The starting design is an antibody Fv set against the HicA-like toxin of a HicAB toxin-antitoxin system from Actinomycetes, using loops from both its heavy chain (HC) and light chain (LC). All structures and outcomes here are computed predictions, not measurements.

Target: MKYREIAKILKALGCTSRSGKGDHEVWTCPCGQHRAVVTKPGEVSPGIVRDLISKFTCLKKGWLQ

Starting design: VH: EVQLVESGGGLVKPGGSLRLSCAASGFTISKYNMHWVRQTPEKRLEWVATIITYEGKTYFPDSVKGRFTISRDNAKNSLYLQMNSLRAEDTAVYYCARRRLATGEDELDGFDVWGQGTTVTVSS VL: DIVMTQTPLSLSVTPGQPASISCKSSQRVEDDYGVSILNWYLQKPGQSPQLLIYYASNRFSGVPDRFSGSGSGTDFTLKISRVEAEDVGVYYCMQLFQFPLTFGGGTKVEIK

The two are predicted to dock like this:
Amino acid sequence: MKYREIAKILKALGCTSRSGKGDHEVWTCPCGQHRAVVTKPGEVSPGIVRDLISKFTCLKKGWLQ
Amino acid sequence: EVQLVESGGGLVKPGGSLRLSCAASGFTISKYNMHWVRQTPEKRLEWVATIITYEGKTYFPDSVKGRFTISRDNAKNSLYLQMNSLRAEDTAVYYCARRRLATGEDELDGFDVWGQGTTVTVSS
Amino acid sequence: DIVMTQTPLSLSVTPGQPASISCKSSQRVEDDYGVSILNWYLQKPGQSPQLLIYYASNRFSGVPDRFSGSGSGTDFTLKISRVEAEDVGVYYCMQLFQFPLTFGGGTKVEIK
């Protein structure tokens, strides 16, 4: 899944981001209580996608499928 | 100018109900997580309600869950707190507040805007 | 619930002298990226609370540099290097790490 598509979905759901180290961004869920890292540019690894899903529990199941 | 103004406080008997209002100006209320925080006569601060941007989901502490509801009217740019089954321990000054969780280089996480407060007294 | 414990309950400070306020959380309020989701607020007499410090150590816009925050995990400190008359009021720490959001009990700062 490409970074641009993940970022678009996250922003549409009300998530916010800050710059992390290097090519990393730290995204915060809409409730303000959960955080996960997304790497850019290009293809986002399946491990990062799974981490996002597992951490952002305030969002409906399947929000990133 | 960014501003929050609460209203609707007053004296109410135990078991009664009251609806507080919070009018926002200088920003769009639906773009932020909004909160109610109360301050007891002993000056303790207690969070009592949150409504978030995502689907208008709401969160409450156990002390008020099931008795209080929080809502917003985006057309009026206003936040509301409906308080039912009021108890003496609900006596407080009620503030509405904006949580700013800034994106990018302007990172911030905090309640950066508060109203002046409205007083609720629950007494026989 | 995360209990936030502030000490002391009150301070009486000679103008121009330093002040130090402690806040301890019953659980860590630090995310996996090393950031403590911990605020400090000042409530001046007759006013609503105002944000001073976020992420334990970052000054909010317009806050004078005599205010500094430090600490991580469970132990946090707010320092005022030289207390001025306008610094009187009640100081609160707050964790925004998890629901329920919780405040410390407050520390009253006054001038002697």

Numbering is sequential along each chain, and residues without HC or LC belong to the target. CDR-H2 lies against the loops bearing P30, C31 and C58 to K60, while CDR-H3 reaches from G32 across to the strand residues S17 and R18. CDR-L3 holds Q33, and the acidic CDR-L1 faces R35 and K55. Each variant is made from and compared with the reference, the best design so far.

## Variant 1: HC 54

Y to V at HC position 54 scores far below the reference. The tyrosine lies against L13, P30 and L59 and hydrogen-bonds to the K60 backbone. Valine keeps only P30, and HC E55 loses its salt bridge to K60. Valine is probably too short to span this patch.

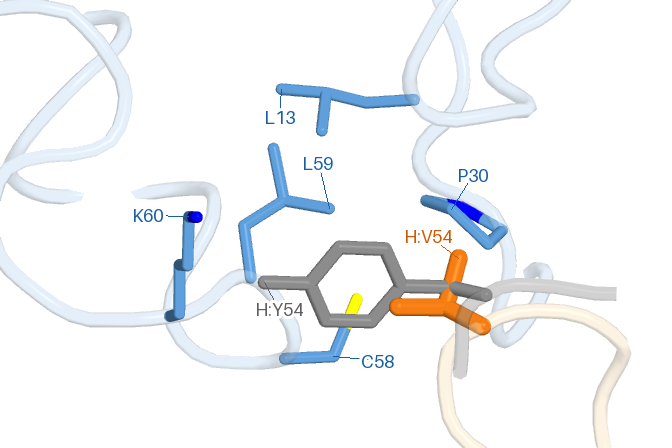
Y to V at HC position 54, with the old side chain gray, the new one orange, and target residues including L13, P30 and K60 blue. In every panel, a dashed line is a polar contact in that particular model; the description keeps to bonds found in a majority of the models.

## Variant 2: HC 59 and 99

Y to R at HC position 59, with R to L at HC position 99, comes out far behind in the prediction. HC Y59 normally rests on C31, and HC R99 hydrogen-bonds to Q33 and the G32 backbone. The variant cannot be placed reliably, so neither mutation can be singled out.

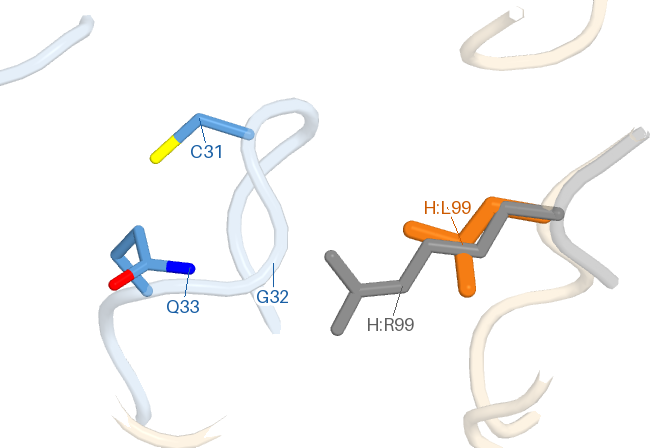
R to L at HC position 99, beside C31, G32 and Q33.

## Variant 3: LC 31

D to E at LC position 31 scores about level with the reference and is not kept. The longer acid retains its salt bridge to R35 and adds R18. However, the bridges from HC D109 to R35 and LC D32 to K55 disappear, which may offset the gain.

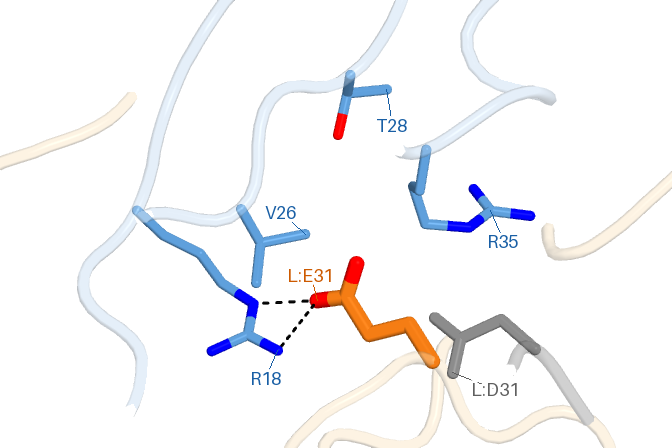
D to E at LC position 31, with R18 and R35.

## Variant 4: HC 54 and 99

Y to I at HC position 54 plus R to K at HC position 99 underperforms in silico. Isoleucine touches P30, C58 and L59 but has no hydroxyl for the K60 backbone. Lysine only grazes G32, without arginine's hydrogen bonds. Either loss could be responsible.

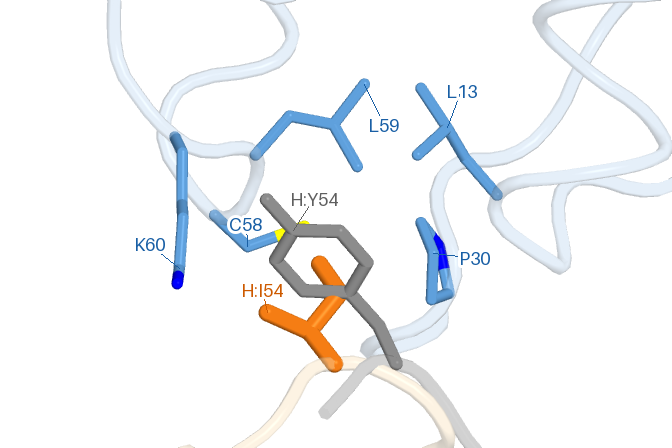
Y to I at HC position 54, near P30, C58, L59 and K60.

## Variant 5: HC 103 and LC 33

With T to S at HC position 103 and Y to D at LC position 33, the design is more likely to bind, by the model, and becomes the reference. Serine hydrogen-bonds to the S17 backbone, where threonine made little contact. LC Y33 covered V26 and R35 to V37, whereas aspartate sits against G20 and V26 and bonds to the K21 backbone. This comparison alone cannot divide the credit.

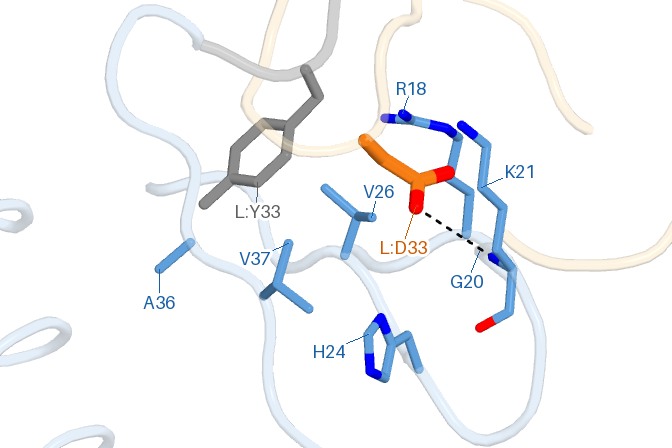
Y to D at LC position 33, among G20, K21, V26 and V37.

## Variant 6: HC 103

The reversion S to T at HC position 103 scores below the reference. Threonine leans on T16, and the bond to S17 is lost. Serine therefore contributes in its own right, perhaps because its hydroxyl orients more freely without a neighbouring methyl.

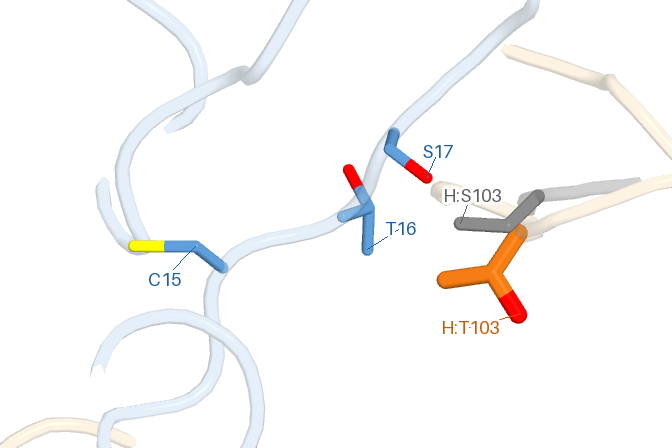
S to T at HC position 103, beside T16 and S17.

## Variant 7: HC 99 and LC 31

R to Y at HC position 99 and D to R at LC position 31 leave the design far less likely to bind, by the model. No dependable arrangement emerges. LC D31 had paired with R18 and touched R35, so charge repulsion is plausible, but removing the hydrogen bonds of HC R99 could also matter.

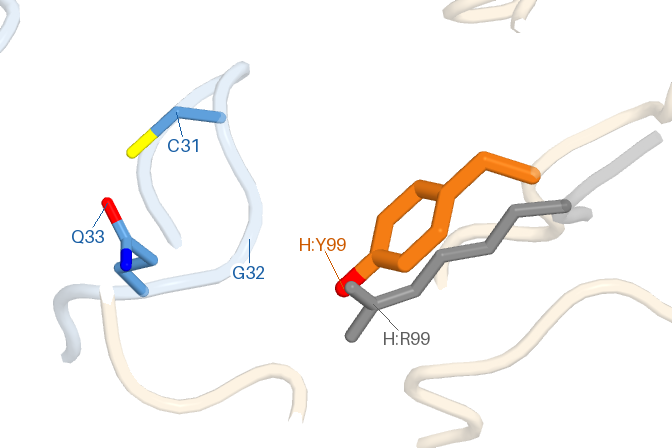
R to Y at HC position 99, with C31, G32 and Q33.

## Variant 8: LC 55

Y to D at LC position 55 comes out behind in the prediction. The ring's packing against R18 gives way to a salt bridge with R35, and LC D33 leaves G20. Covering R18 seems worth more here than another charge pair.

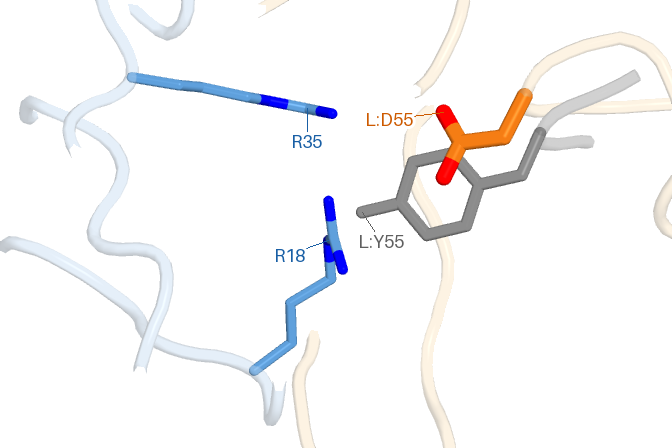
Y to D at LC position 55, near R18 and R35.

## Variant 9: HC 54 and 103

Combining Y to V at HC position 54 with S to Y at HC position 103 underperforms badly in silico. The complex is too uncertain to read new contacts. Both replaced side chains had bonded to target backbone, at K60 and S17 respectively, and valine alone was already costly.

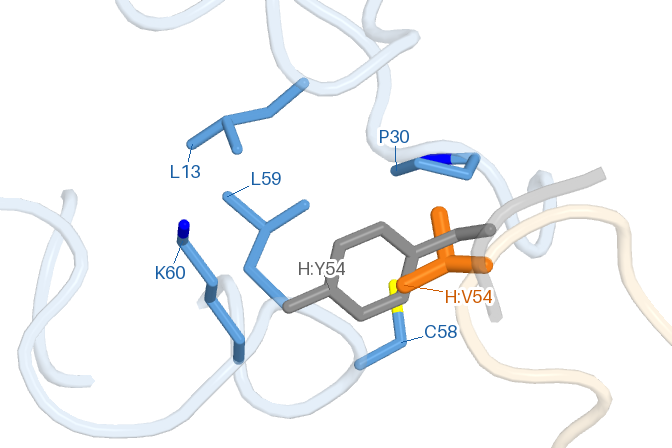
Y to V at HC position 54, with P30, C58, L59 and K60.

## Variant 10: LC 98

Q to N at LC position 98 leaves the prediction essentially unchanged, and the reference stands. Glutamine only brushes Q33, and asparagine only brushes Q33 and R35, so this side chain appears peripheral.

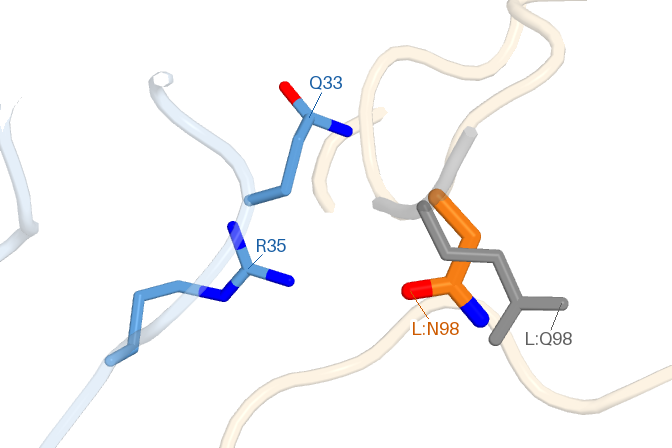
Q to N at LC position 98, near Q33 and R35.

## Variant 11: LC 99

F to H at LC position 99 roughly ties with the reference in silico and is not carried forward. Histidine keeps the packing against Q33 and adds hydrogen bonds to it, but HC R99, LC L96 and LC F97 lose theirs. Q33 seems merely to trade partners.

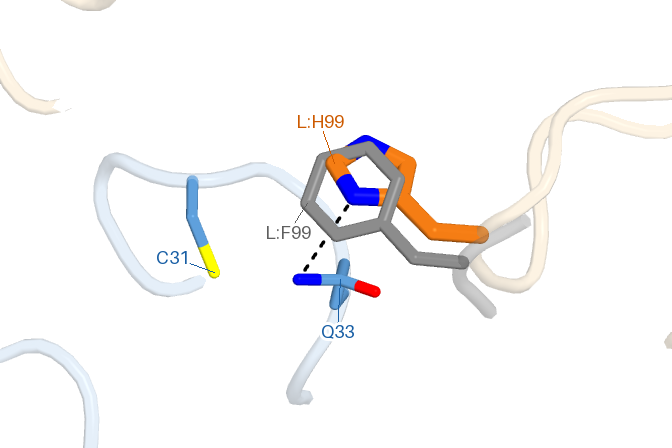
F to H at LC position 99, with C31 and Q33.

## Variant 12: LC 101

L to N at LC position 101 outperforms the reference in silico and replaces it. Leucine hardly reached Q33, whereas asparagine hydrogen-bonds to it, as does the LC Q98 backbone. Q33 gives up the same partners as in variant 11, so the advantage may lie in a better amide pairing. New contacts elsewhere, HC L101 with T16 and LC D33 with H24, may also help.

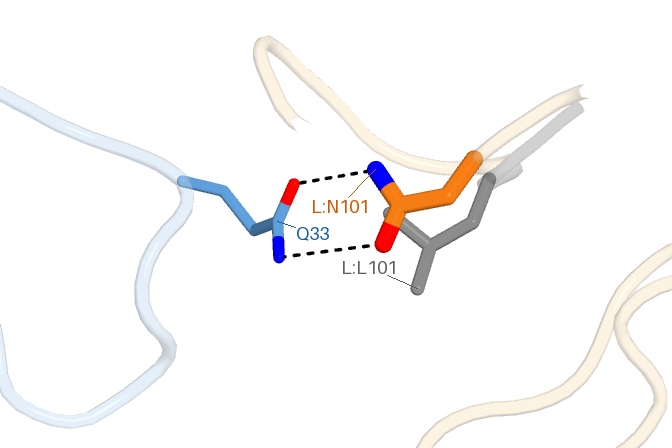
L to N at LC position 101, beside Q33.

## Variant 13: HC 54 and 55

Y to W at HC position 54, with E to D at HC position 55, scores far below the reference. Tryptophan keeps L13 and P30 but shifts toward A12 and G14, abandoning C58 to K60. Aspartate loses glutamate's marginal touch on K60. The displaced ring is the likelier cause, though it is not tested alone.

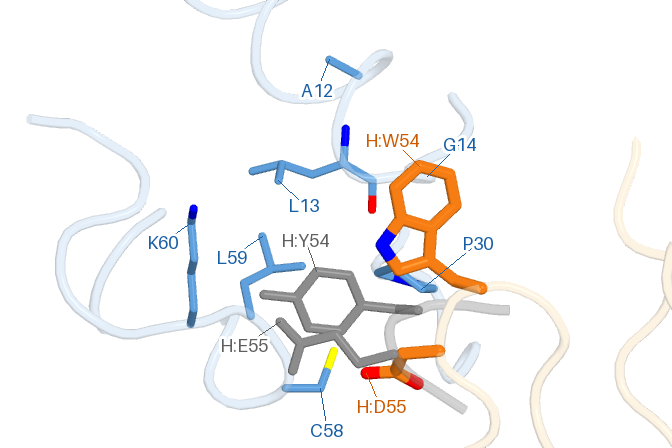
Y to W at HC position 54 and E to D at HC position 55, with L13, P30 and K60.

## Variant 14: HC 99

On its own, R to L at HC position 99 makes the design less likely to bind, by the model. Arginine lies on G32 and bonds to its backbone, while leucine finds no lasting contact. That grip apparently outweighs arginine's closeness to the like-charged R35.

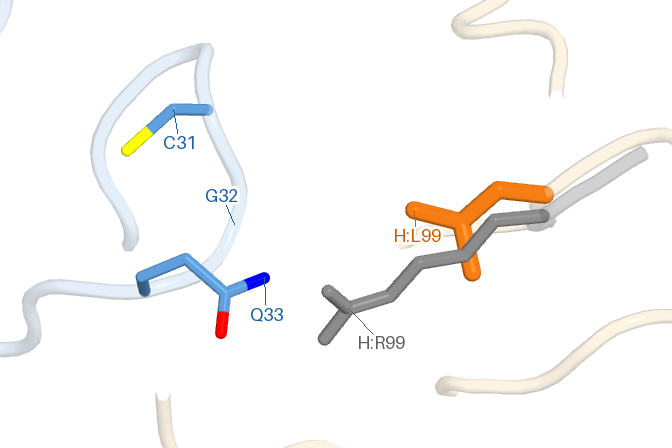
R to L at HC position 99, near C31, G32 and Q33.

## Variant 15: HC 101

L to D at HC position 101 falls far behind in the prediction. Leucine spans T16 and T28, whereas aspartate reaches only T16, and HC S103 loses its bond to S17. A short, charged group probably fits poorly where leucine covered the threonines.

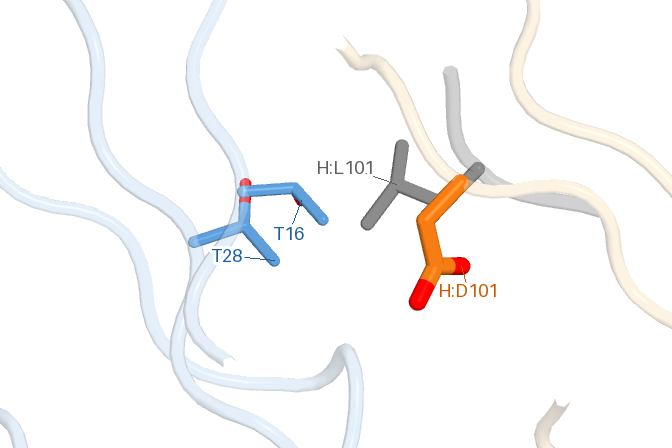
L to D at HC position 101, with T16 and T28.

## Variant 16: LC 33 and 99

D to S at LC position 33, with F to S at LC position 99, scores about the same as the reference, and neither is kept. LC S33 swaps the R18 salt bridge for a hydrogen bond and lets go of G20, K21, H24 and V26. LC S99 preserves phenylalanine's contacts with Q33. The contacts do not explain why the losses cost so little.

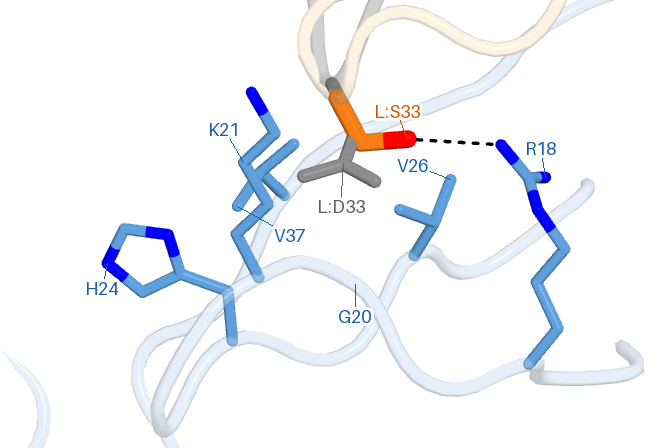
D to S at LC position 33, among R18, K21, H24 and V26.

## The final design

The best design is variant 12, carrying T to S at HC position 103, Y to D at LC position 33 and L to N at LC position 101. It comes out far ahead of the start in the prediction, with moderate confidence in its interface.

Final design: VH: EVQLVESGGGLVKPGGSLRLSCAASGFTISKYNMHWVRQTPEKRLEWVATIITYEGKTYFPDSVKGRFTISRDNAKNSLYLQMNSLRAEDTAVYYCARRRLASGEDELDGFDVWGQGTTVTVSS VL: DIVMTQTPLSLSVTPGQPASISCKSSQRVEDDDGVSILNWYLQKPGQSPQLLIYYASNRFSGVPDRFSGSGSGTDFTLKISRVEAEDVGVYYCMQLFQFPNTFGGGTKVEIK

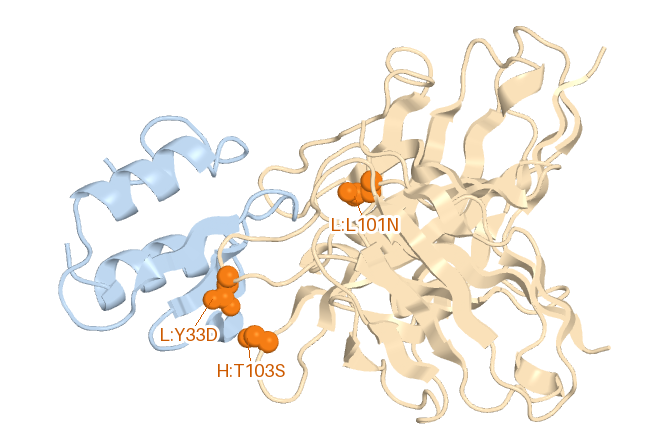
The final complex, with the target pale blue, the binder pale orange and the side chains that differ from the start as orange spheres.

## What this target wants

The predictions favor tyrosine at HC 54, spanning L13, P30 and L59 while bonding to the K60 backbone, and arginine at HC 99, reaching the G32 backbone. They also favor a hydrophobic leucine at HC 101 over T16 and T28, and a small hydroxyl side chain, serine, at HC 103 beside S17.

On the light chain, they prefer asparagine's amide at LC 101 for Q33 and an aromatic ring at LC 55 against R18. Either acid serves at LC 31, while LC 33, 98 and 99 tolerate the alternatives tried.

They argue against shrinking HC Y54, replacing HC R99, and putting acids at HC 101 or LC 55, however basic the target looks. Tryptophan at HC 54 and arginine at LC 31 are also suspect, though each appears only alongside another mutation.